Mutating a minibinder against a DUF5615 domain-containing protein

Target, a bacterial DUF5615 domain-containing protein: MRLLIDAQLSGRRIARPLLLDGHDVLALSDRPDLDGLADPGVLALAVAEDRILVTRNSRDFSPLLREWAEAGRAHAGCVLIWTFRGSDYGPIIEGLRRLLAERPEQSAWRDLTIAL

Starting minibinder: QAILELNNRRPGSGTRWATFALDFDPDSGLYIATAEVGFESGKILTVEFPFDSDDGVMSEEELAKFAARMRELAAAEEKKLQ

The two are predicted to dock like this:
Amino acid sequence: MRLLIDAQLSGRRIARPLLLDGHDVLALSDRPDLDGLADPGVLALAVAEDRILVTRNSRDFSPLLREWAEAGRAHAGCVLIWTFRGSDYGPIIEGLRRLLAERPEQSAWRDLTIAL
Amino acid sequence: QAILELNNRRPGSGTRWATFALDFDPDSGLYIATAEVGFESGKILTVEFPFDSDDGVMSEEELAKFAARMRELAAAEEKKLQ
């Protein structure tokens, strides 16, 4: 599965276990060349690369997702982390593993948003 | 923990979507989970779930209740529109 992990989440702690599972994970915290990318650019990058966006920042991304939905613009999927702190690496990893196993087809994530 | 999914549709085919937010309300001192559900009719349903938290983390039980409430109200609205 193809993922984009938002910069507020640890690439080392979260993205690496998912990479070892065989997923294709882009972690923004591991990409300082992308530090200047604003939230609309992050969402656009996720869609352009067919990646599920994983973030704790629903406050900043929810208005964008609403705008896109109203404009008829599709996205590649989004997971909102609501039940864990950013430092709760284990529970986040296990939650993502479960969601990805339940929906192993990348296309099944098109326009899907899940709170975790 | 699944939330009602958003289906982005072309104009003229009808639209059903959902978006979610989680914010602190300083007036009540509570966090509020909010869902907006857009229907093919053009109506937008807004569902709010206030909860008490120190750091804005929902319990799994609270998220399940919010998800169930959102699904219940969305289903009721869909019935009215048919």
């Amino acid at each position: 599965m193809r993922l984009l992990i938002d910069a507020q989440l640890s690439g080392r702690r979260i993205a690496r276990p998912l990479l070892l599972d065989g997923h294709d994970v882009l972690a923004l915290s591991d990409r300082p060349d992308l530090d200047g990318l604003a939230d609309p650019g992050v969402l656009a990058l996720a869609v352009a690369e067919d990646r599920i966006l994983v973030t704790r920042n629903s406050r900043d991304f929810s208005p964008l997702l609403r705008e896109w939905a109203e404009a008829g613009r599709a996205h590649a999927g989004c997971v909102l982390i609501w039940t864990f702190r950013g430092s709760d690496y284990g529970p986040i990893i296990e939650g993502l593993r479960r969601l990805l196993a339940e929906r192993p087809e990348q296309s099944a994530w098109r326009d899907l948003t899940i709170a975790l | 923990q699944a939330i009602l999914e958003l289906n982005n549709r072309r104009p003229g085919s009808g639209t059903r979507w959902a978006t979610f937010a989680l914010d602190f309300d300083p007036d009540s001192g509570l966090y509020i989970a909010t869902a907006e559900v857009g229907f093919e009719s053009g109506k937008i349903l807004t569902v709010e779930f206030p909860f008490d938290s120190d750091d804005g983390v929902m319990s799994e039980e609270e998220l399940a209740k919010f998800a169930a409430r959102m699904r219940e109200l969305a289903a009721a609205e869909e019935k009215k529109l048919q």

All structures and binding outcomes described here were computed by a model, and none was measured.

1. Predicted binding verdict, L4K/L63E in the binder: greatly worsened. In the starting design, L63 in helix 1 rested against target W82, T83, A115 and L116, while L4 in strand 1 only grazed target T113. The variant could not be placed reliably. A charge in that largely nonpolar patch was plausibly costly, but this step could not separate the two mutations.

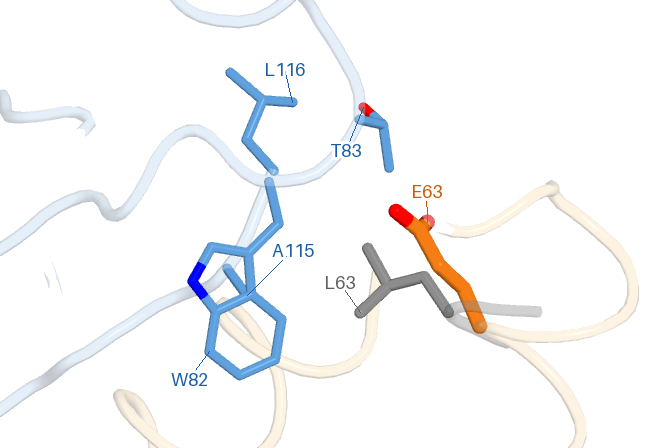
L63E laid onto the earlier pose, with the old side chain gray, the new one orange, and target W82, T83, A115 and L116 blue. Each close-up shows one of several predicted models, with close polar atoms joined by dashes; a bond that most other predictions lack is treated as absent in the text.

2. Q1I was likely a wash for predicted binding. The binder's N-terminal glutamine had hydrogen-bonded to target T83 and touched L116. Isoleucine only skimmed target G95 and L116, while binder E5 picked up target I114, perhaps offsetting the loss. The start remained the working design.

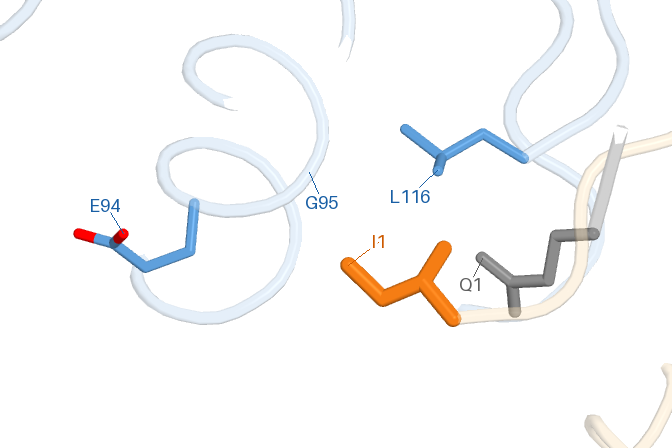
Q1I with target E94, G95 and L116, the old binder laid onto the new pose.

3. Flag on M58Q: a large predicted affinity loss. Binder loop residue M58 had both lain against target W82 and shared a backbone hydrogen bond with it. With glutamine, the model found no dependable binding arrangement. Since glutamine offers the same backbone groups, the nonpolar side chain was probably what mattered.

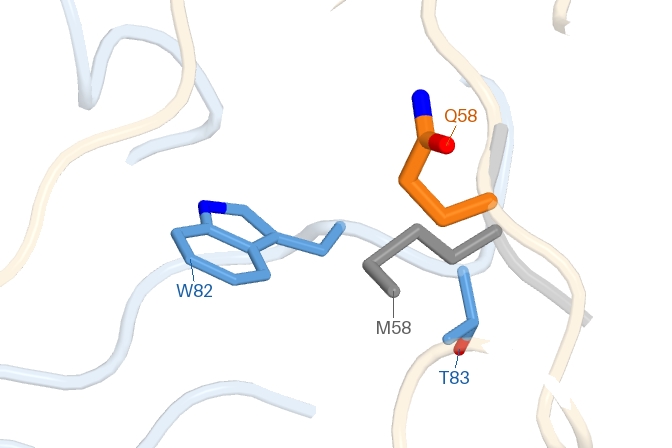
M58Q with target W82 and T83.

4. According to the prediction, the I3L variant bound the target about as well as the working design. Isoleucine in this binder loop had only brushed target A115, whereas leucine reached L99, I114 and L116. Binder R9 also came near the like-charged target R110. The added packing brought no net benefit, and I3 stayed.

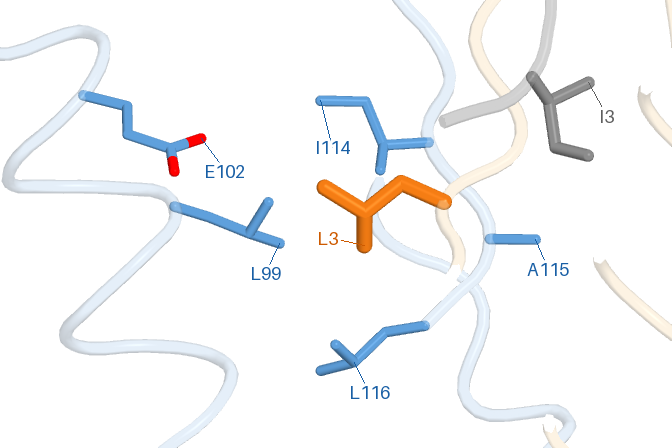
I3L with target L99, E102, I114, A115 and L116, the old binder laid onto the new pose.

5. Predicted binding verdict, N7R in the binder: improved. Asparagine in strand 1 had hardly reached target D111. Arginine lay along target D111 and L112 and hydrogen-bonded to the backbone of A108 and R110, which apparently outweighed its proximity to the positive target R103. Binder N8 gained a backbone hydrogen bond with target D111 and binder E5 met target I114, though binder L63 lost target A115. N7R joined the working design.

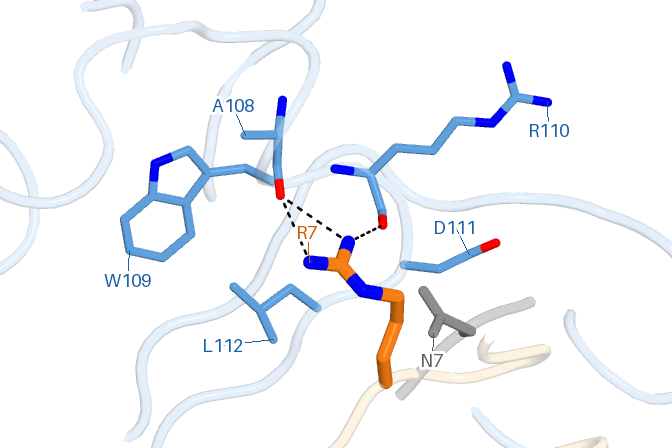
N7R with target A108, W109, R110, D111 and L112, the old binder laid onto the new pose.

6. I3V/M58R was likely a major setback for modelled binding. In the working design, binder I3 touched target L99 and I114, and binder M58 held target W82. No trustworthy complex emerged for the variant. Given step 3, putting a charge at position 58 was the stronger suspect, although the pair alone could not establish that.

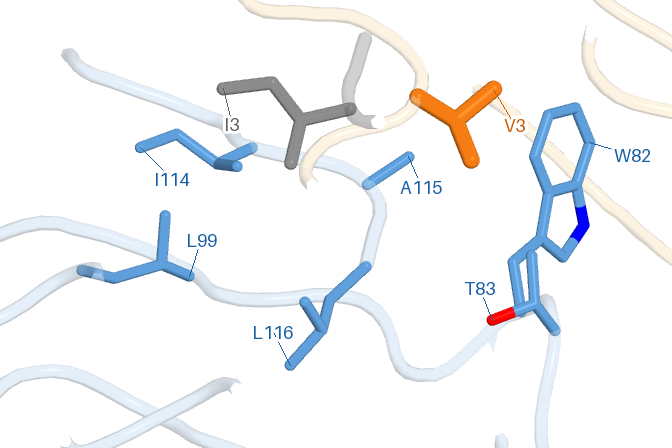
I3V with target W82, T83, L99, I114, A115 and L116.

7. Flag on L4Y: a large computed affinity loss. The backbone hydrogen bond from this strand 1 position to target A115 survived. Elsewhere, binder R7 lost its packing against target D111 and binder L63 lost target L116, while binder I3 gained target R98. The bulky ring may have nudged neighbouring parts of the interface out of place.

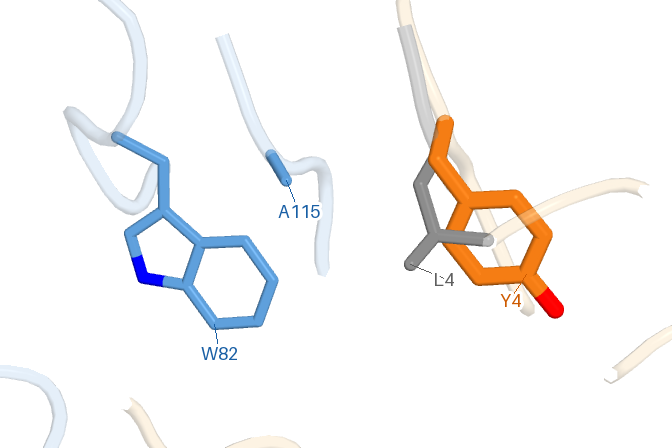
L4Y with target W82 and A115.

8. The L4M variant was predicted to bind much like the working design. Methionine kept the backbone bond to target A115 and added packing against target W82 and A115. A flexible, nonpolar chain seemed to fit where tyrosine had not, but it offered no advantage, so L4 stayed.

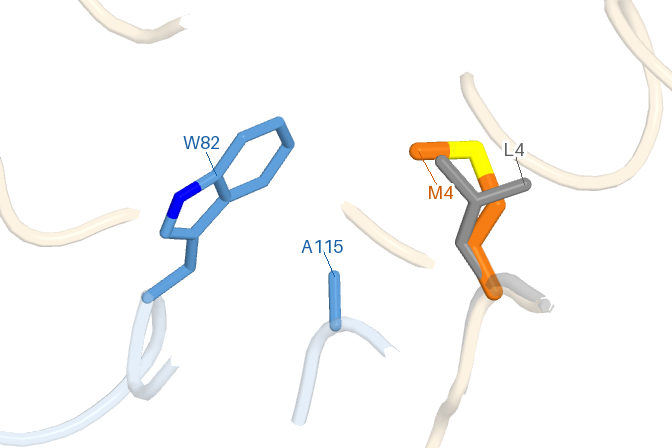
L4M with target W82 and A115.

9. Predicted binding verdict, F20L in the binder: greatly improved. Phenylalanine in strand 2 had contacted target L80, W82 and T113, with a backbone hydrogen bond to target S62. Leucine kept all of these except T113, and binder Q1 gained contact with target L116. A smaller aliphatic side chain may have sat more comfortably beside the target tryptophan, though the contacts alone did not explain so large a gain. The working design became N7R/F20L.

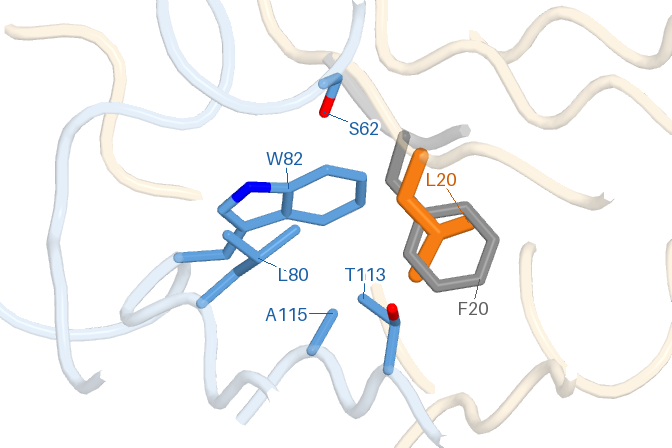
F20L with target S62, L80, W82, T113 and A115.

10. R7I/R9V was likely a severe setback, going by the prediction. Binder R7 gave up its hydrogen bonds and packing around target A108 to L112. Binder loop residue R9 lost a salt bridge to target D111 and a hydrogen bond to the target A69 backbone. Neither replacement made lasting contact, and binder V57 left target R85. Short nonpolar side chains cannot supply those polar interactions, which probably accounted for the combined loss.

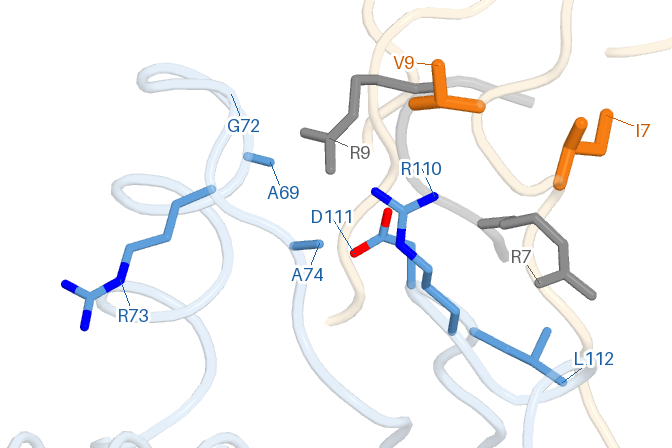
R7I/R9V with target A69, G72, R73, A74, R110, D111 and L112.

11. Flag on R16K: a possible no-op for predicted affinity. Arginine in strand 2 had sat at the fringe of target A69 and E70, and lysine settled against E70. Keeping the positive charge at a peripheral position presumably changed little. The working design was left as it was.

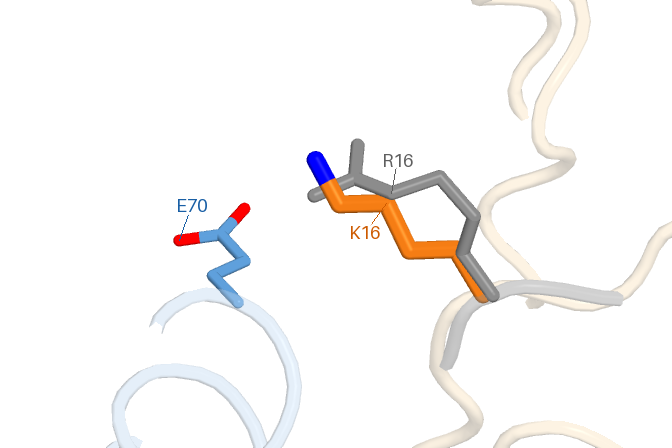
R16K with target E70.

12. According to the prediction, the D23W variant bound about the same as the working design. Aspartate in strand 2 had formed a salt bridge with target R59, and tryptophan retained only the packing. Binder R9 gained hydrogen bonds to the backbone of target G72 and R73. The salt bridge appeared dispensable or compensated for, and D23 stayed.

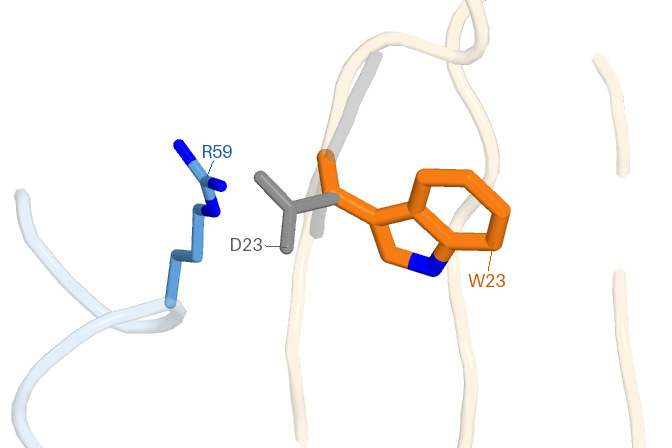
D23W with target R59.

13. Predicted binding verdict, A2M in the binder: worsened. Both alanine and methionine in this loop made only glancing contact with target A115 and L116. Binder L63 lost its contact with target L116, so the cost of the longer side chain may have been indirect.

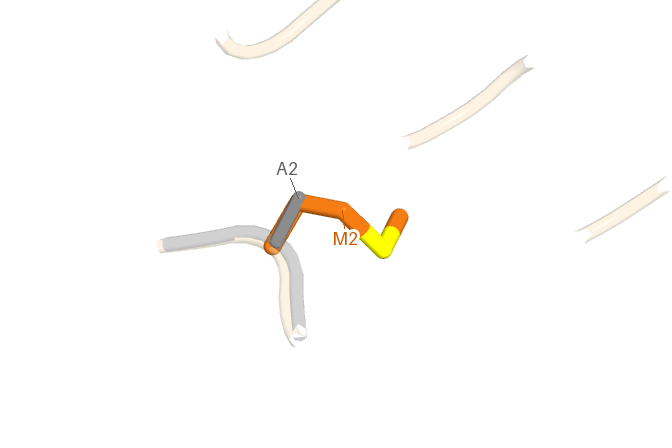
A2M, with no target residue near enough to be drawn.

14. R9P was likely a setback for computed binding. Proline made no persistent target contact, giving up the salt bridge to target D111 and the hydrogen bond to the target A69 backbone. This suggested that binder R9 contributed in its own right, although proline could also have constrained the loop.

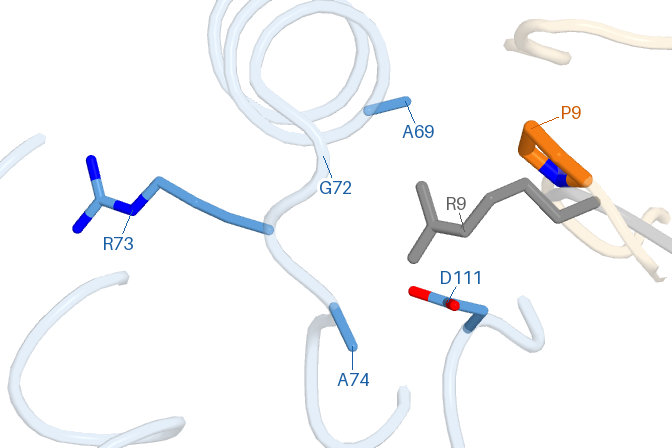
R9P with target A69, G72, R73, A74 and D111.

15. Flag on I3V: little or no change in predicted affinity. The shorter valine kept target I114 but no longer reached L99 or L116, and it was not carried forward. This tolerance pointed to M58R as the likely cause of the loss in step 6, though the working design had since acquired F20L.

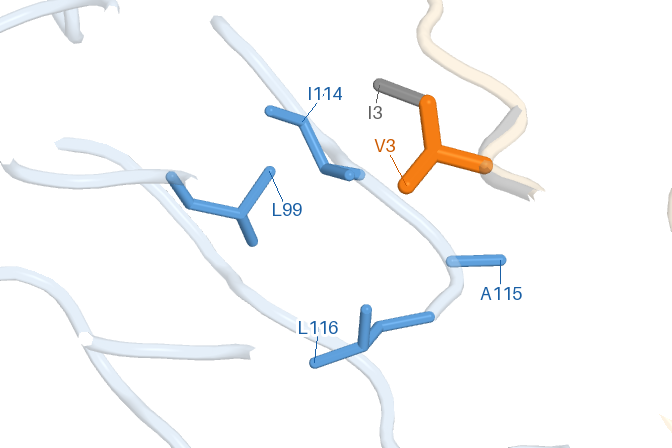
I3V with target L99, I114, A115 and L116.

16. The Q1L/E36V variant was predicted to bind worse than the working design. Binder Q1 had hydrogen-bonded to target T83 and touched F84 and L116, whereas leucine lay against target G95, R98 and L116. In strand 3, valine gave up the salt bridge from binder E36 to target R66 and scarcely reached that residue. Target A69 gained binder W17 and lost binder N8. Either missing polar interaction could have mattered, with the neutral Q1I result hinting at E36V.

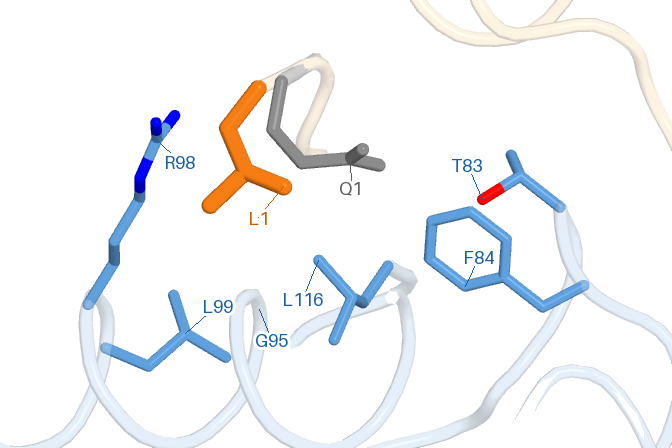
Q1L with target T83, F84, G95, R98, L99 and L116.

17. Predicted binding verdict, L4K in the binder: greatly worsened. Lysine preserved the backbone bond to target A115 but put a positive charge near target R98. Binder Q1 lost target T83 and L116, and binder I3 lost target I114, while binder W17 gained target A69. Repulsion may have loosened the binder's N-terminal segment. This also meant that step 1 could not be pinned on L63E.

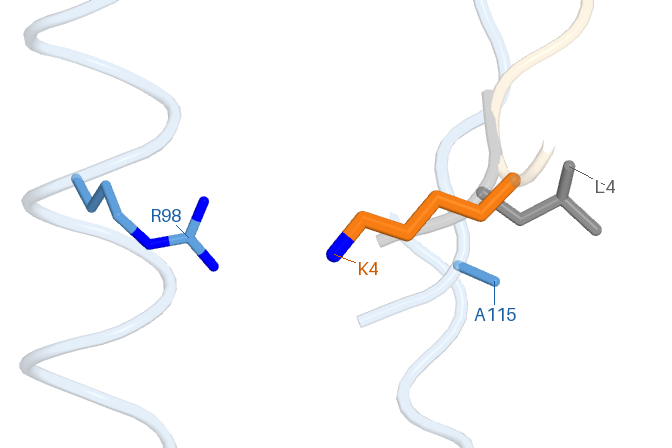
L4K with target R98 and A115.

18. R16K/A21V was likely an improvement in modelled binding. Both strand 2 positions stayed marginal: K16 brushed target A69, and V21 added a light touch on target R59 to alanine's on S58, S62 and W82. Binder R9 gained a hydrogen bond to the target G72 backbone. R16K alone had been neutral, which implicated A21V or the combination. Valine's preference for strands may have helped, as the contacts explained little. Both mutations entered the working design.

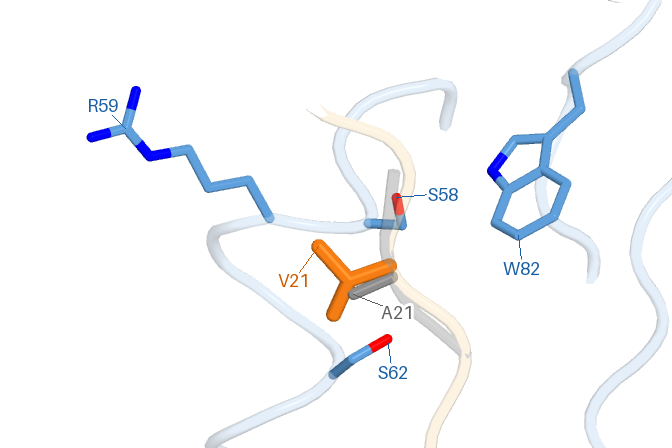
A21V with target S58, R59, S62 and W82.

19. Flag on M58E: a large predicted affinity loss. Glutamate kept neither the packing nor the backbone bond with target W82. Binder I3, T19 and L20 also lost target I114, R66 and L80, respectively, although binder V21 gained target R59. As with glutamine and arginine, a polar side chain seemed a poor substitute for methionine beside the indole ring.

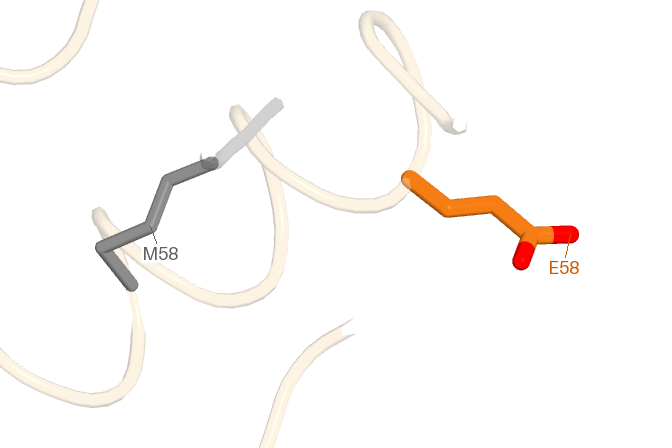
M58E, with the old binder laid onto the new pose and no target residue near enough to be drawn.

The best design overall was N7R/R16K/F20L/A21V from step 18, predicted to bind far better than the start and with a confidently modelled interface.

Final sequence: QAILELRNRRPGSGTKWATLVLDFDPDSGLYIATAEVGFESGKILTVEFPFDSDDGVMSEEELAKFAARMRELAAAEEKKLQ

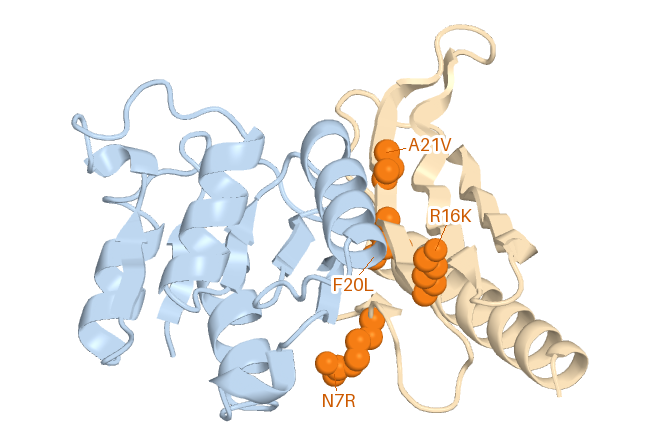
The final complex, with the target pale blue, the binder pale orange and the side chains that differ from the start as orange spheres.

The predictions favored a nonpolar cluster around target W82, built from binder L20, L22, A33, M58, L63 and F66. Leucine was much preferred to phenylalanine at position 20, and every variant with a polar replacement for M58 fared far worse. The other members were never changed on their own.

They also favored backbone pairing of binder L4, L6 and N8 with target A115, T113 and D111. Binder position 4 suited leucine or methionine, and position 3 accepted isoleucine, leucine or valine. Arginine was preferred at binder positions 7 and 9, where it could reach the target's backbone and, from position 9, the charge of target D111. Binder V21 helped alongside K16, and E36 looked worth keeping, while Q1I, R16K and D23W each made little difference alone.

The changes to avoid, on these predictions, were polar or charged residues at binder position 58, lysine or tyrosine at 4, methionine at 2, proline at 9, and swapping both R7 and R9 for short nonpolar residues. Extra packing alone, as with I3L and L4M, did not raise predicted affinity.